Antibody variants against a CopG ribbon-helix-helix protein

The antibody Fv followed here covered a mixed surface of the ribbon-helix-helix protein CopG domain-containing protein: strands bearing charged and aromatic side chains, a loop with acidic and polar residues, and a basic patch at the start of a helix. All structures and binding effects described here were computed, and none was measured in an experiment.

Target sequence: MKKQRNKYIELRIPSKYKNVFYEKRELIKQEIDRILNSQREFKEIESNEIYDERVFFTIDELYYQKLKELANKYNMKISKLIRSIFFKLI

Starting design: VH: EVQLVQSGAEVKKPGSSVKVSCKASGYTFTDHDISWVRQAPGQGLEWMGEIVIDLDIPYYAQKFQGRVTITADESTSTAYMELSSLRSEDTAVYYCARQDNYRDYFFYWGQGTLVTVSS VL: NFMLTQPHSVSESPGKTVTISCTRSSGKIRNAGAQWYQQRPGSAPTTVIYRSSKRRSGVPDRFSGSIDSSSNSASLTISGLKTEDEADYYCQSYDVDENDVVFGGGTKLTVL

Structure prediction before any mutation:
């Protein structure tokens, strides 16, 4: 069985949330899965803070393709999608 | 003290490639990203791309996608930028610059490498 | 995918104050912030302002930076101008949704 290669999605968030972002990685994946499966309406969420921290969302290639499809559906960059979901969860 | 030392000036013909090196010292090489920025004579600064060294992930400005390759060698603490299919418009000083892990600020710059593309 | 627009040149007399603007065409400057670099001929750029308003260590306090969210712009202000301030000044920001770094076109400051 061939091992899947990791994909790293870079995004920016306020630096105070760095550790919280990594703690919530699995919750972010769960929320993406719920949106994909439920045809739930999705809205971008922004902050008034500076996004001065770079973080990486690590996924396999198959999940990356699902993210691309979702991002295209909402005419949104993948990084903005993941950041909005993160802001929803904090 | 943090230092970034670049390879020497090069003269190239159109259609060829150039590879500029950037040797880092004074810090743990994998703790910080390296960006490449160029400046044509009399012109402004233009970001070309970066490498996230600890993950070995390059990112390229859209303008250079397909022509630029940015790499790093941890064993020598050296970053590289290779630009292919050179044109006269690629004549510029090429800088490497270190980024902070938390901030995209360029506090440390190499001395610059002049690349001249002429027939 | 955005531009940073600066005036091509500004000039002012020693002792006076100058402000260099940097207007961002899309994406909120307050989320990305702005950096300012000084460059003299033949030298690499040096950082004077980072995170919109913070001075790098060793930069005189007569240099200041600010953000105006309503005009989506950053400003570099230099008070008490000295002839040594004559240089090119670049603003820089990044795309919070893509890994893309953008410099403004640069402003030549002349101190008469």
């Amino acid at each position: 069985m061939k091992k899947q290669r990791n994909k790293y999605i870079e995004l920016r968030i306020p630096s105070k949330y760095k550790n919280v972002f990594y703690e919530k990685r699995e919750l972010i994946k769960q929320e993406i899965d719920r949106i994909l499966n439920s045809q739930r309406e999705f809205k971008e969420i922004e902050s008034n803070e500076i996004y001065d921290e770079r973080v990486f969302f690590t996924i396999d290639e198959l999940y990356y393709q699902k993210l691309k499809e979702l991002a295209n559906k909402y005419n949104m960059k993948i990084s903005k999608l993941i950041r909005s979901i993160f802001f929803k969860l904090i | 003290e943090v230092q970034l030392v670049q390879s020497g000036a090069e003269v190239k013909k159109p259609g060829s490639s150039v590879k500029v090196s950037c040797k880092a010292s004074g810090y743990t090489f994998t703790d910080h990203d390296i960006s490449w920025v160029r400046q044509a004579p009399g012109q402004g600064l233009e970001w070309m791309g970066e490498i996230v060294i600890d993950l070995d992930i390059p990112y390229y400005a859209q303008k250079f996608q397909g022509r630029v390759t940015i790499t790093a060698d941890e064993s020598t603490s050296t970053a590289y930028m290779e630009l292919s299919s050179l044109r006269s418009e690629d004549t510029a000083v090429y800088y490497c610059a270190r980024q902070d892990n938390y901030r995209d600020y360029f506090f440390y710059w190499g001395q610059g490498t002049l690349v001249t593309v002429s027939s | 995918n955005f531009m940073l627009t600066q005036p091509h040149s500004v000039s002012e007399s020693p002792g006076k104050t100058v402000t260099i603007s940097c207007t961002r065409s899309s994406g909120k400057i307050r989320n990305a912030g702005a950096q300012w670099y000084q460059q003299r001929p033949g030298s690499a750029p040096t950082t004077v302002i980072y995170r919109s308003s913070k001075r790098r260590s060793g930069v005189p306090d007569r240099f200041s930076g600010s953000i105006d969210s309503s005009s989506n712009s950053a400003s570099l202000t230099i008070s008490g101008l000295k002839t040594e301030d004559e240089a090119d000044y670049y603003c820089q920001s990044y795309d919070v949704d893509e890994n893309d770094v953008v410099f403004g076109g640069g402003t030549k400051l002349t101190v008469l």

Residues are numbered sequentially along each chain, not by an antibody scheme. Each trial was built on, and compared with, the best design so far, called the template.

Trial 1 paired heavy-chain Val52Glu with light-chain Val96Trp. Val52 had rested against target Phe56, while Val96 touched target Arg12 and Tyr51 and hydrogen-bonded through its backbone to Arg83. The variant was predicted to bind far more weakly. It could not be placed reliably on the target, perhaps because a charge beside an aromatic ring, or a bulky indole in a valine's space, disrupted the fit.

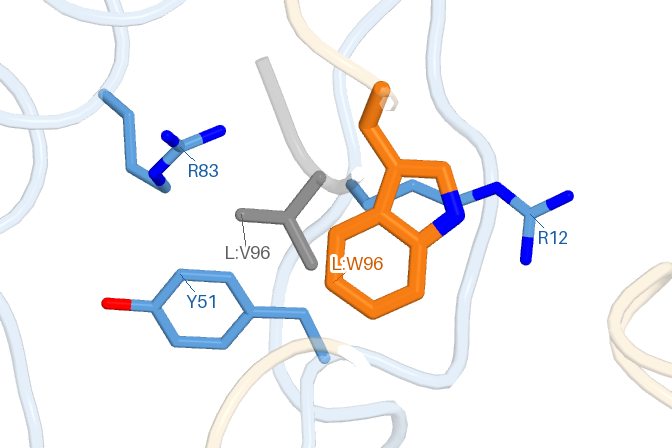
Light-chain Val96Trp is shown with the old side chain gray, the new one orange, and target Arg12, Tyr51 and Arg83 blue. Only one of the repeated predictions is pictured each time, with dashes for its possible hydrogen bonds; the description keeps to bonds found in a majority of the models.

Trial 2 combined light-chain Asn31Met and Asp97Thr. Asn31 had hydrogen-bonded to the target backbone at Ser47, Glu49 and Tyr51, and Asp97 had formed salt bridges with target Lys80 and Arg83. The calculation strongly disfavored the pair. No trustworthy bound structure emerged, but methionine lacks asparagine's amide and threonine lacks aspartate's charge, so either loss could have been responsible.

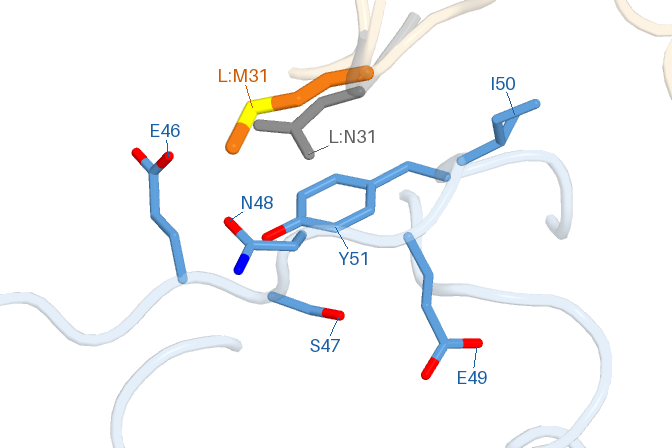
Light-chain Asn31Met is shown beside the target loop from Glu46 to Tyr51.

In trial 3, heavy-chain Ile57Met replaced a side chain lying against target Tyr8. The swap was predicted to be neutral. Methionine kept that contact and also reached target Phe56, suggesting that either hydrophobic residue served. The template stayed unchanged.

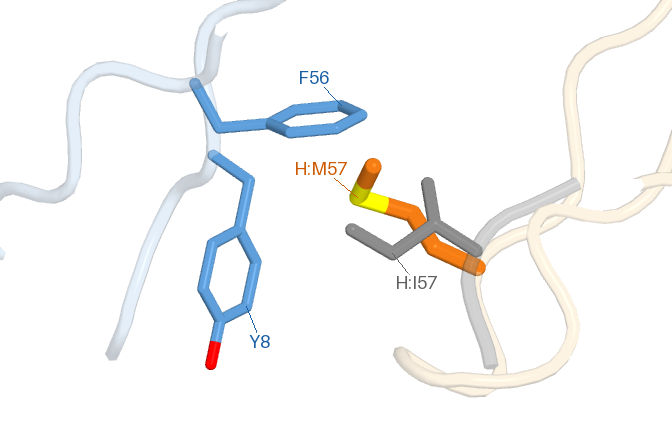
Heavy-chain Ile57Met is shown with target Tyr8 and Phe56.

Trial 4 introduced heavy-chain Asp33Ile and light-chain Asn99Pro. Asp33 had formed a salt bridge with target Arg54, while Asn99 hydrogen-bonded to that arginine and touched target Glu10. Together the swaps were predicted to be beneficial, and both entered the template. Isoleucine now lay against Arg54, proline stayed against Glu10, and heavy-chain Arg103 gained a salt bridge to target Glu53. Removing an acid near Glu10 may have eased repulsion, or proline may have stiffened its loop; the trial did not separate these possibilities.

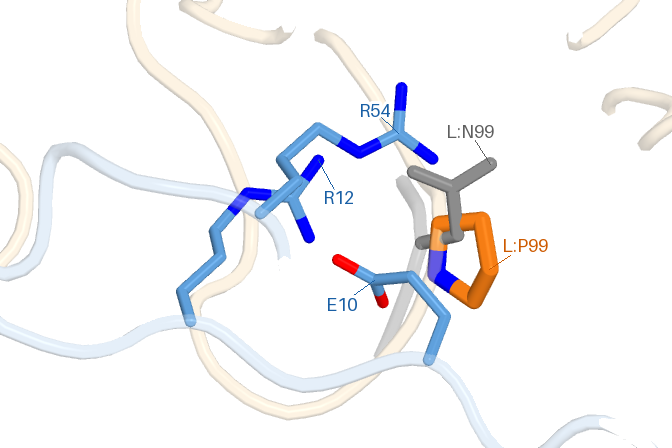
Light-chain Asn99Pro is shown with target Glu10, Arg12 and Arg54.

Trial 5 made heavy-chain Ile33Arg and Tyr59Asn, at positions touching target Arg54 and Phe56, respectively. Predicted binding was about the same, and neither swap was kept. Arginine formed a salt bridge with target Glu10 but sat near the positive Arg54, while asparagine only grazed the target. Gains and losses may have cancelled.

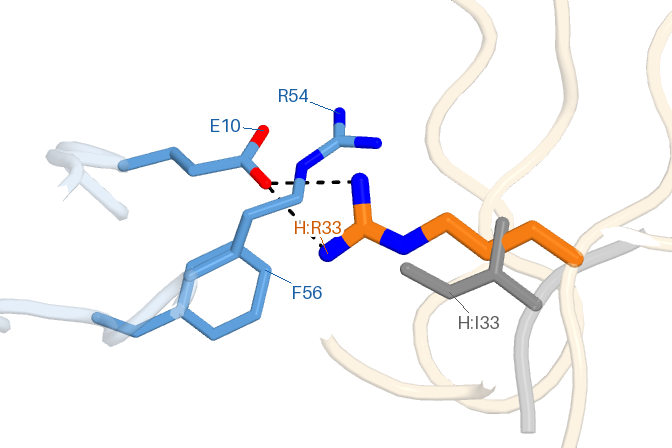
Heavy-chain Ile33Arg is shown with target Glu10, Arg54 and Phe56.

Trial 6 tested light-chain Lys54Glu, at a position with no lasting target contact. This variant was predicted to bind more tightly and became the template. Glutamate made no lasting contact either, although light-chain Arg30 gained a hydrogen bond to target Asn48. The contacts did not clearly explain the gain, which may have been an indirect effect of reversing the charge.

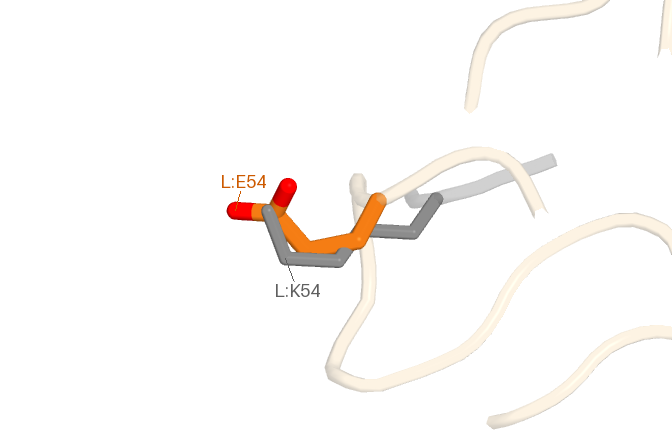
Light-chain Lys54Glu is shown, with no target residue near enough to draw.

Trial 7 joined heavy-chain Leu55Phe to light-chain Glu98Asp. Leu55 had leaned on target Tyr8 and Phe56, and Glu98 had a salt bridge to target Lys77 and a backbone hydrogen bond to Arg12. The calculation showed no preference, so the template stood. The aromatic contacts and salt bridge survived, suggesting that similar chemistry sufficed at both sites.

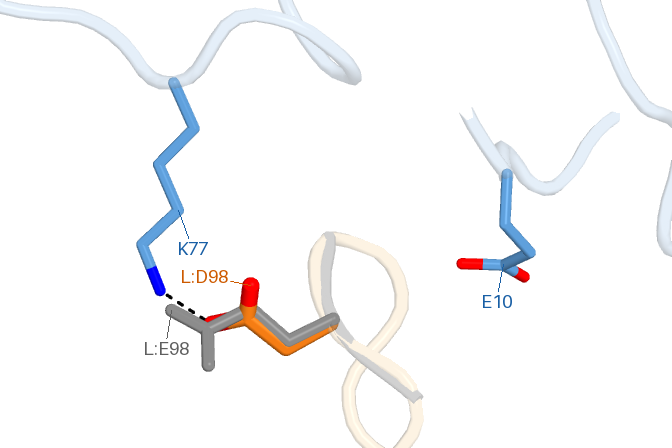
Light-chain Glu98Asp is shown with target Glu10 and Lys77.

In trial 8, light-chain Val101Thr altered a residue that did not consistently touch the target. It was predicted to be neutral and was not retained. The similarly shaped threonine likewise found no partner on the target.

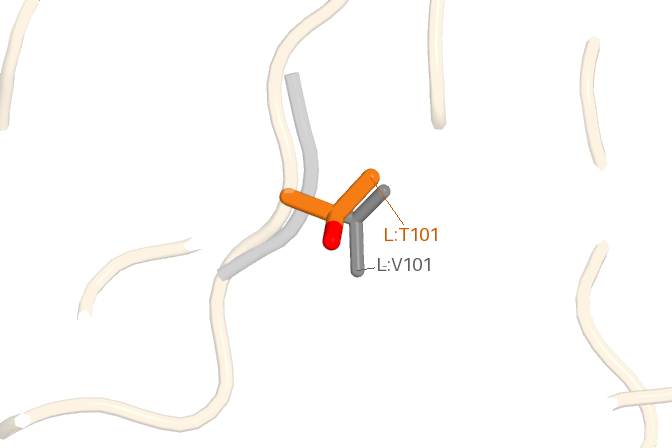
Light-chain Val101Thr is shown, with no target residue close enough to include.

Trial 9 made heavy-chain Asp104Tyr, where aspartate had formed salt bridges with target Arg12 and Arg54. Modelled binding hardly changed, and aspartate stayed. Tyrosine lay against Arg12 and hydrogen-bonded to Arg54, so its ring and hydroxyl plausibly compensated for the lost charge.

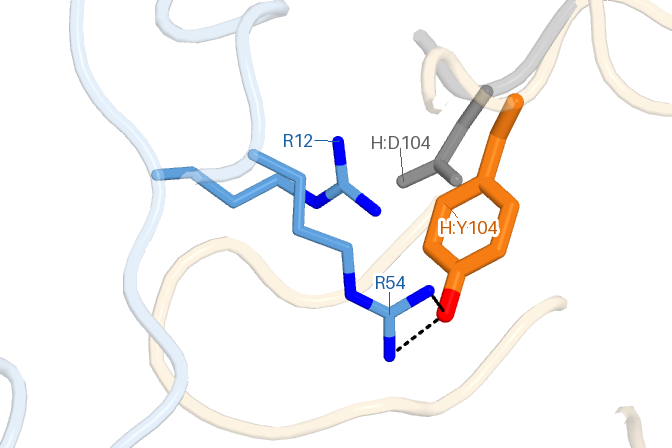
Heavy-chain Asp104Tyr is shown with target Arg12 and Arg54.

Trial 10 combined light-chain Val96Ala and Asp97Glu. Val96 had touched target Tyr51, and Asp97 had paired with target Lys80 and Arg83. The combination was predicted to be deleterious. Alanine no longer reached Tyr51, and glutamate, despite new hydrogen bonds, lost the salt bridge to Lys80. Side-chain length probably mattered at one or both positions.

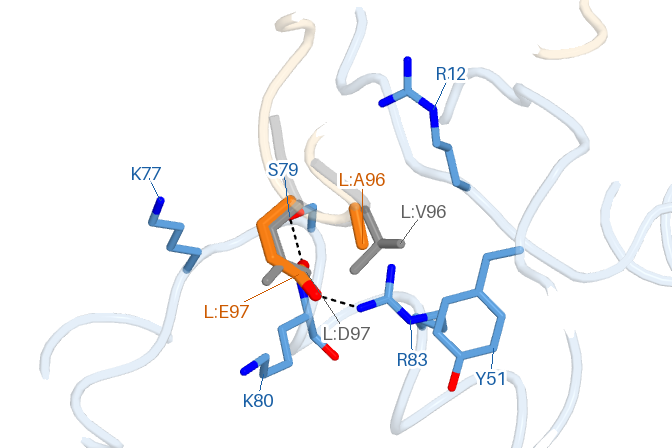
Light-chain Val96Ala and Asp97Glu are shown with target Arg12, Tyr51, Lys77, Ser79, Lys80 and Arg83.

Trial 11 brought in heavy-chain Glu50Val and Arg103Gly, whose original residues had formed salt bridges with target Arg54 and Glu53, respectively. The variant was predicted to bind more weakly. Valine made no persistent contact and glycine only brushed target Asp52. Losing either charge pair could have accounted for the decline.

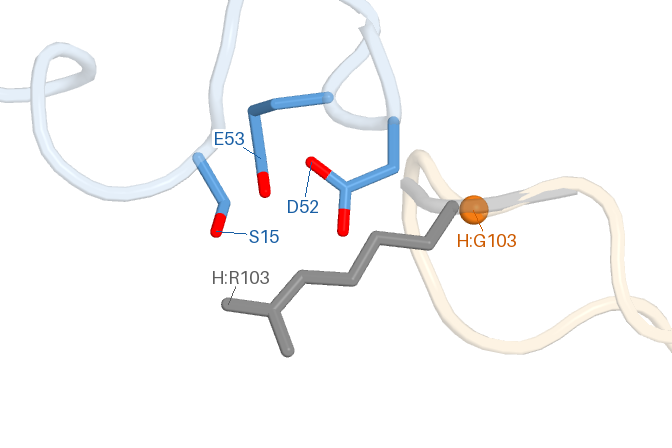
Heavy-chain Arg103Gly is shown with target Ser15, Asp52 and Glu53.

Trial 12 paired heavy-chain Ile57Trp with light-chain Ala32Phe. Ile57 had rested on target Tyr8, while Ala32 only grazed target Ile50. This pair was strongly disfavored by the calculation. Neither ring found new partners, and elsewhere heavy-chain Tyr102 lost its contact with target Phe56 and heavy-chain Tyr105 its hydrogen bond to target Asp52. Added bulk at either site may have shifted the surrounding loops.

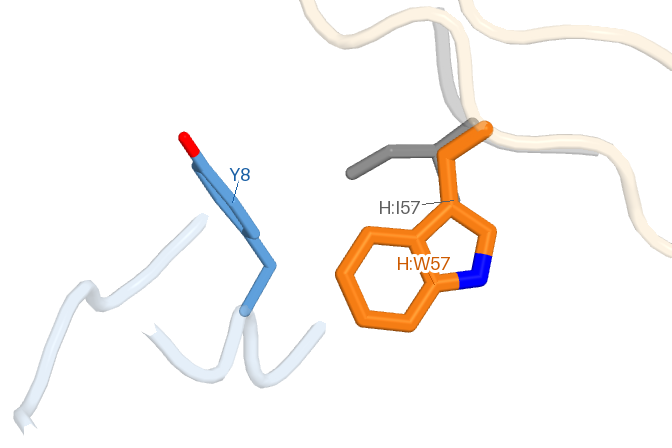
Heavy-chain Ile57Trp is shown with target Tyr8.

Trial 13 introduced heavy-chain Asn101Gly and light-chain Arg56Phe. Asn101 had only skimmed target Glu53, and Arg56 had no regular target contact. The calculation favored the pair, and both joined the template. Neither new residue steadily touched the target, but heavy-chain Arg103 moved its salt bridge from target Glu53 to Asp52. Glycine may have let that loop settle differently, although the contacts did not establish which swap helped.

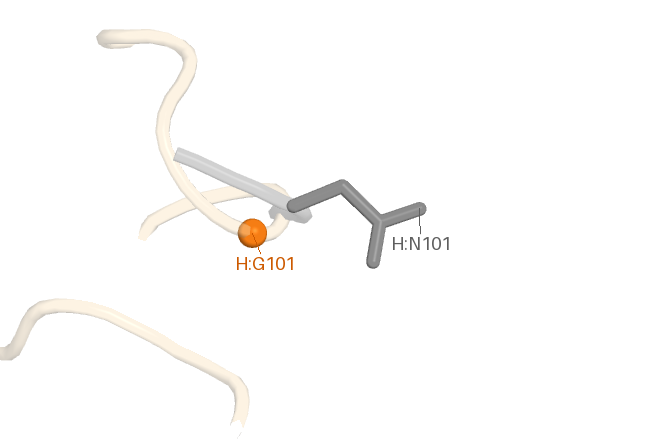
Heavy-chain Asn101Gly is shown, with no target residue within drawing range.

Trial 14 tested heavy-chain Glu50Tyr with light-chain Ala32Trp. Glu50 had paired with target Arg54, and Ala32 lay at the fringe of target Ile50. Weaker binding was predicted. Tyrosine hydrogen-bonded to target Glu10 and Arg54, while tryptophan still scarcely reached Ile50. Those bonds may have been a poor substitute for the salt bridge, or a large ring may not have suited light-chain position 32.

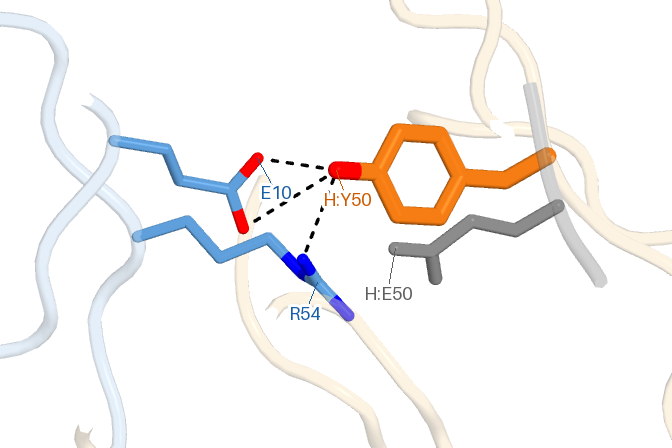
Heavy-chain Glu50Tyr is shown with target Glu10 and Arg54.

In trial 15, heavy-chain Tyr102Lys replaced a residue that touched target Arg54 and Phe56 and shared a backbone-to-backbone hydrogen bond with Arg54. The swap was predicted to be neutral and was not kept. Lysine preserved that bond and the Phe56 contact, suggesting that the ring itself was dispensable.

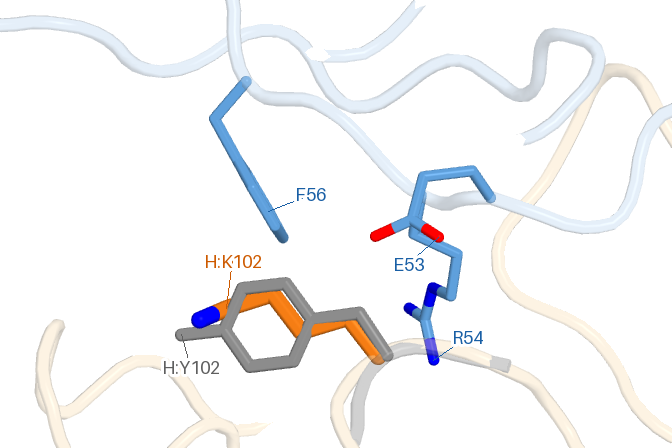
Heavy-chain Tyr102Lys is shown with target Glu53, Arg54 and Phe56.

Trial 16 combined light-chain Tyr94Ser and Glu98Asp. Tyr94 had lain against target Arg12 and Tyr51 and hydrogen-bonded to the latter's backbone, while Glu98 paired with target Lys77. Computed binding was essentially unchanged, and the template stood. Aspartate kept the salt bridge, but serine only brushed Arg12. The contacts did not explain why losing tyrosine cost so little.

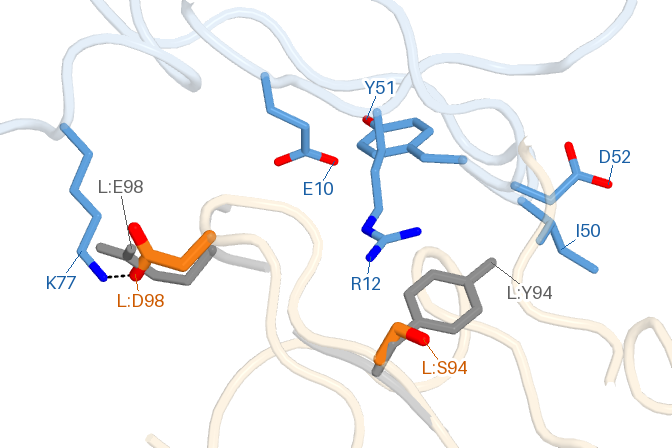
Light-chain Tyr94Ser and Glu98Asp are shown with target residues including Arg12, Tyr51 and Lys77.

The best design was the template from trial 13, predicted to bind far more tightly than the start. It carried heavy-chain Asp33Ile and Asn101Gly and light-chain Lys54Glu, Arg56Phe and Asn99Pro.

Final design: VH: EVQLVQSGAEVKKPGSSVKVSCKASGYTFTDHIISWVRQAPGQGLEWMGEIVIDLDIPYYAQKFQGRVTITADESTSTAYMELSSLRSEDTAVYYCARQDGYRDYFFYWGQGTLVTVSS VL: NFMLTQPHSVSESPGKTVTISCTRSSGKIRNAGAQWYQQRPGSAPTTVIYRSSERFSGVPDRFSGSIDSSSNSASLTISGLKTEDEADYYCQSYDVDEPDVVFGGGTKLTVL

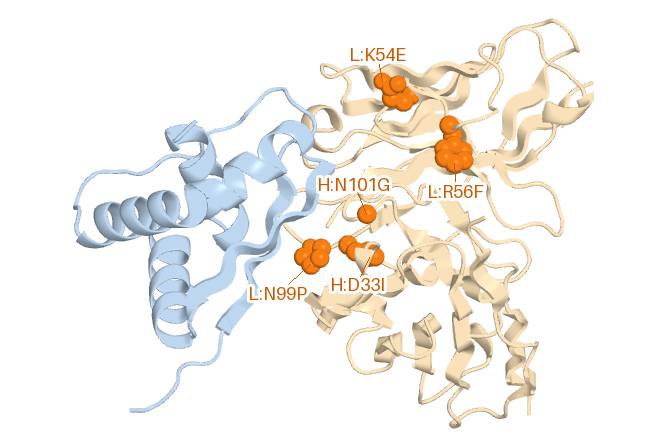
The whole final complex is shown with the target pale blue, the binder pale orange, and side chains that differ from the start as orange spheres.

Against the target's strands, the predictions favored hydrophobic side chains at heavy-chain 52, 55 and 57 over target Tyr8 and Phe56, and an acid at heavy-chain 50 facing target Arg54. Heavy-chain Arg103 and light-chain Arg51 complemented target Asp52. Along the target's loop and helix, the favored design kept light-chain Asn31 for hydrogen bonds to the target backbone, Val96 against target Tyr51, Asp97 facing target Lys80 and Arg83, and an acid at 98 for target Lys77. Heavy-chain 102 and 104 accepted quite different side chains that kept their main partners, and some predicted gains came from positions without direct contact.

The predictions disfavored variants that removed the charges at heavy-chain 50 and 103, altered light-chain 31, 96 or 97, put an acid at heavy-chain 52, or placed large rings at heavy-chain 57 or light-chain 32. All of these warnings came from paired swaps, so each applied more firmly to the combination than to any single residue.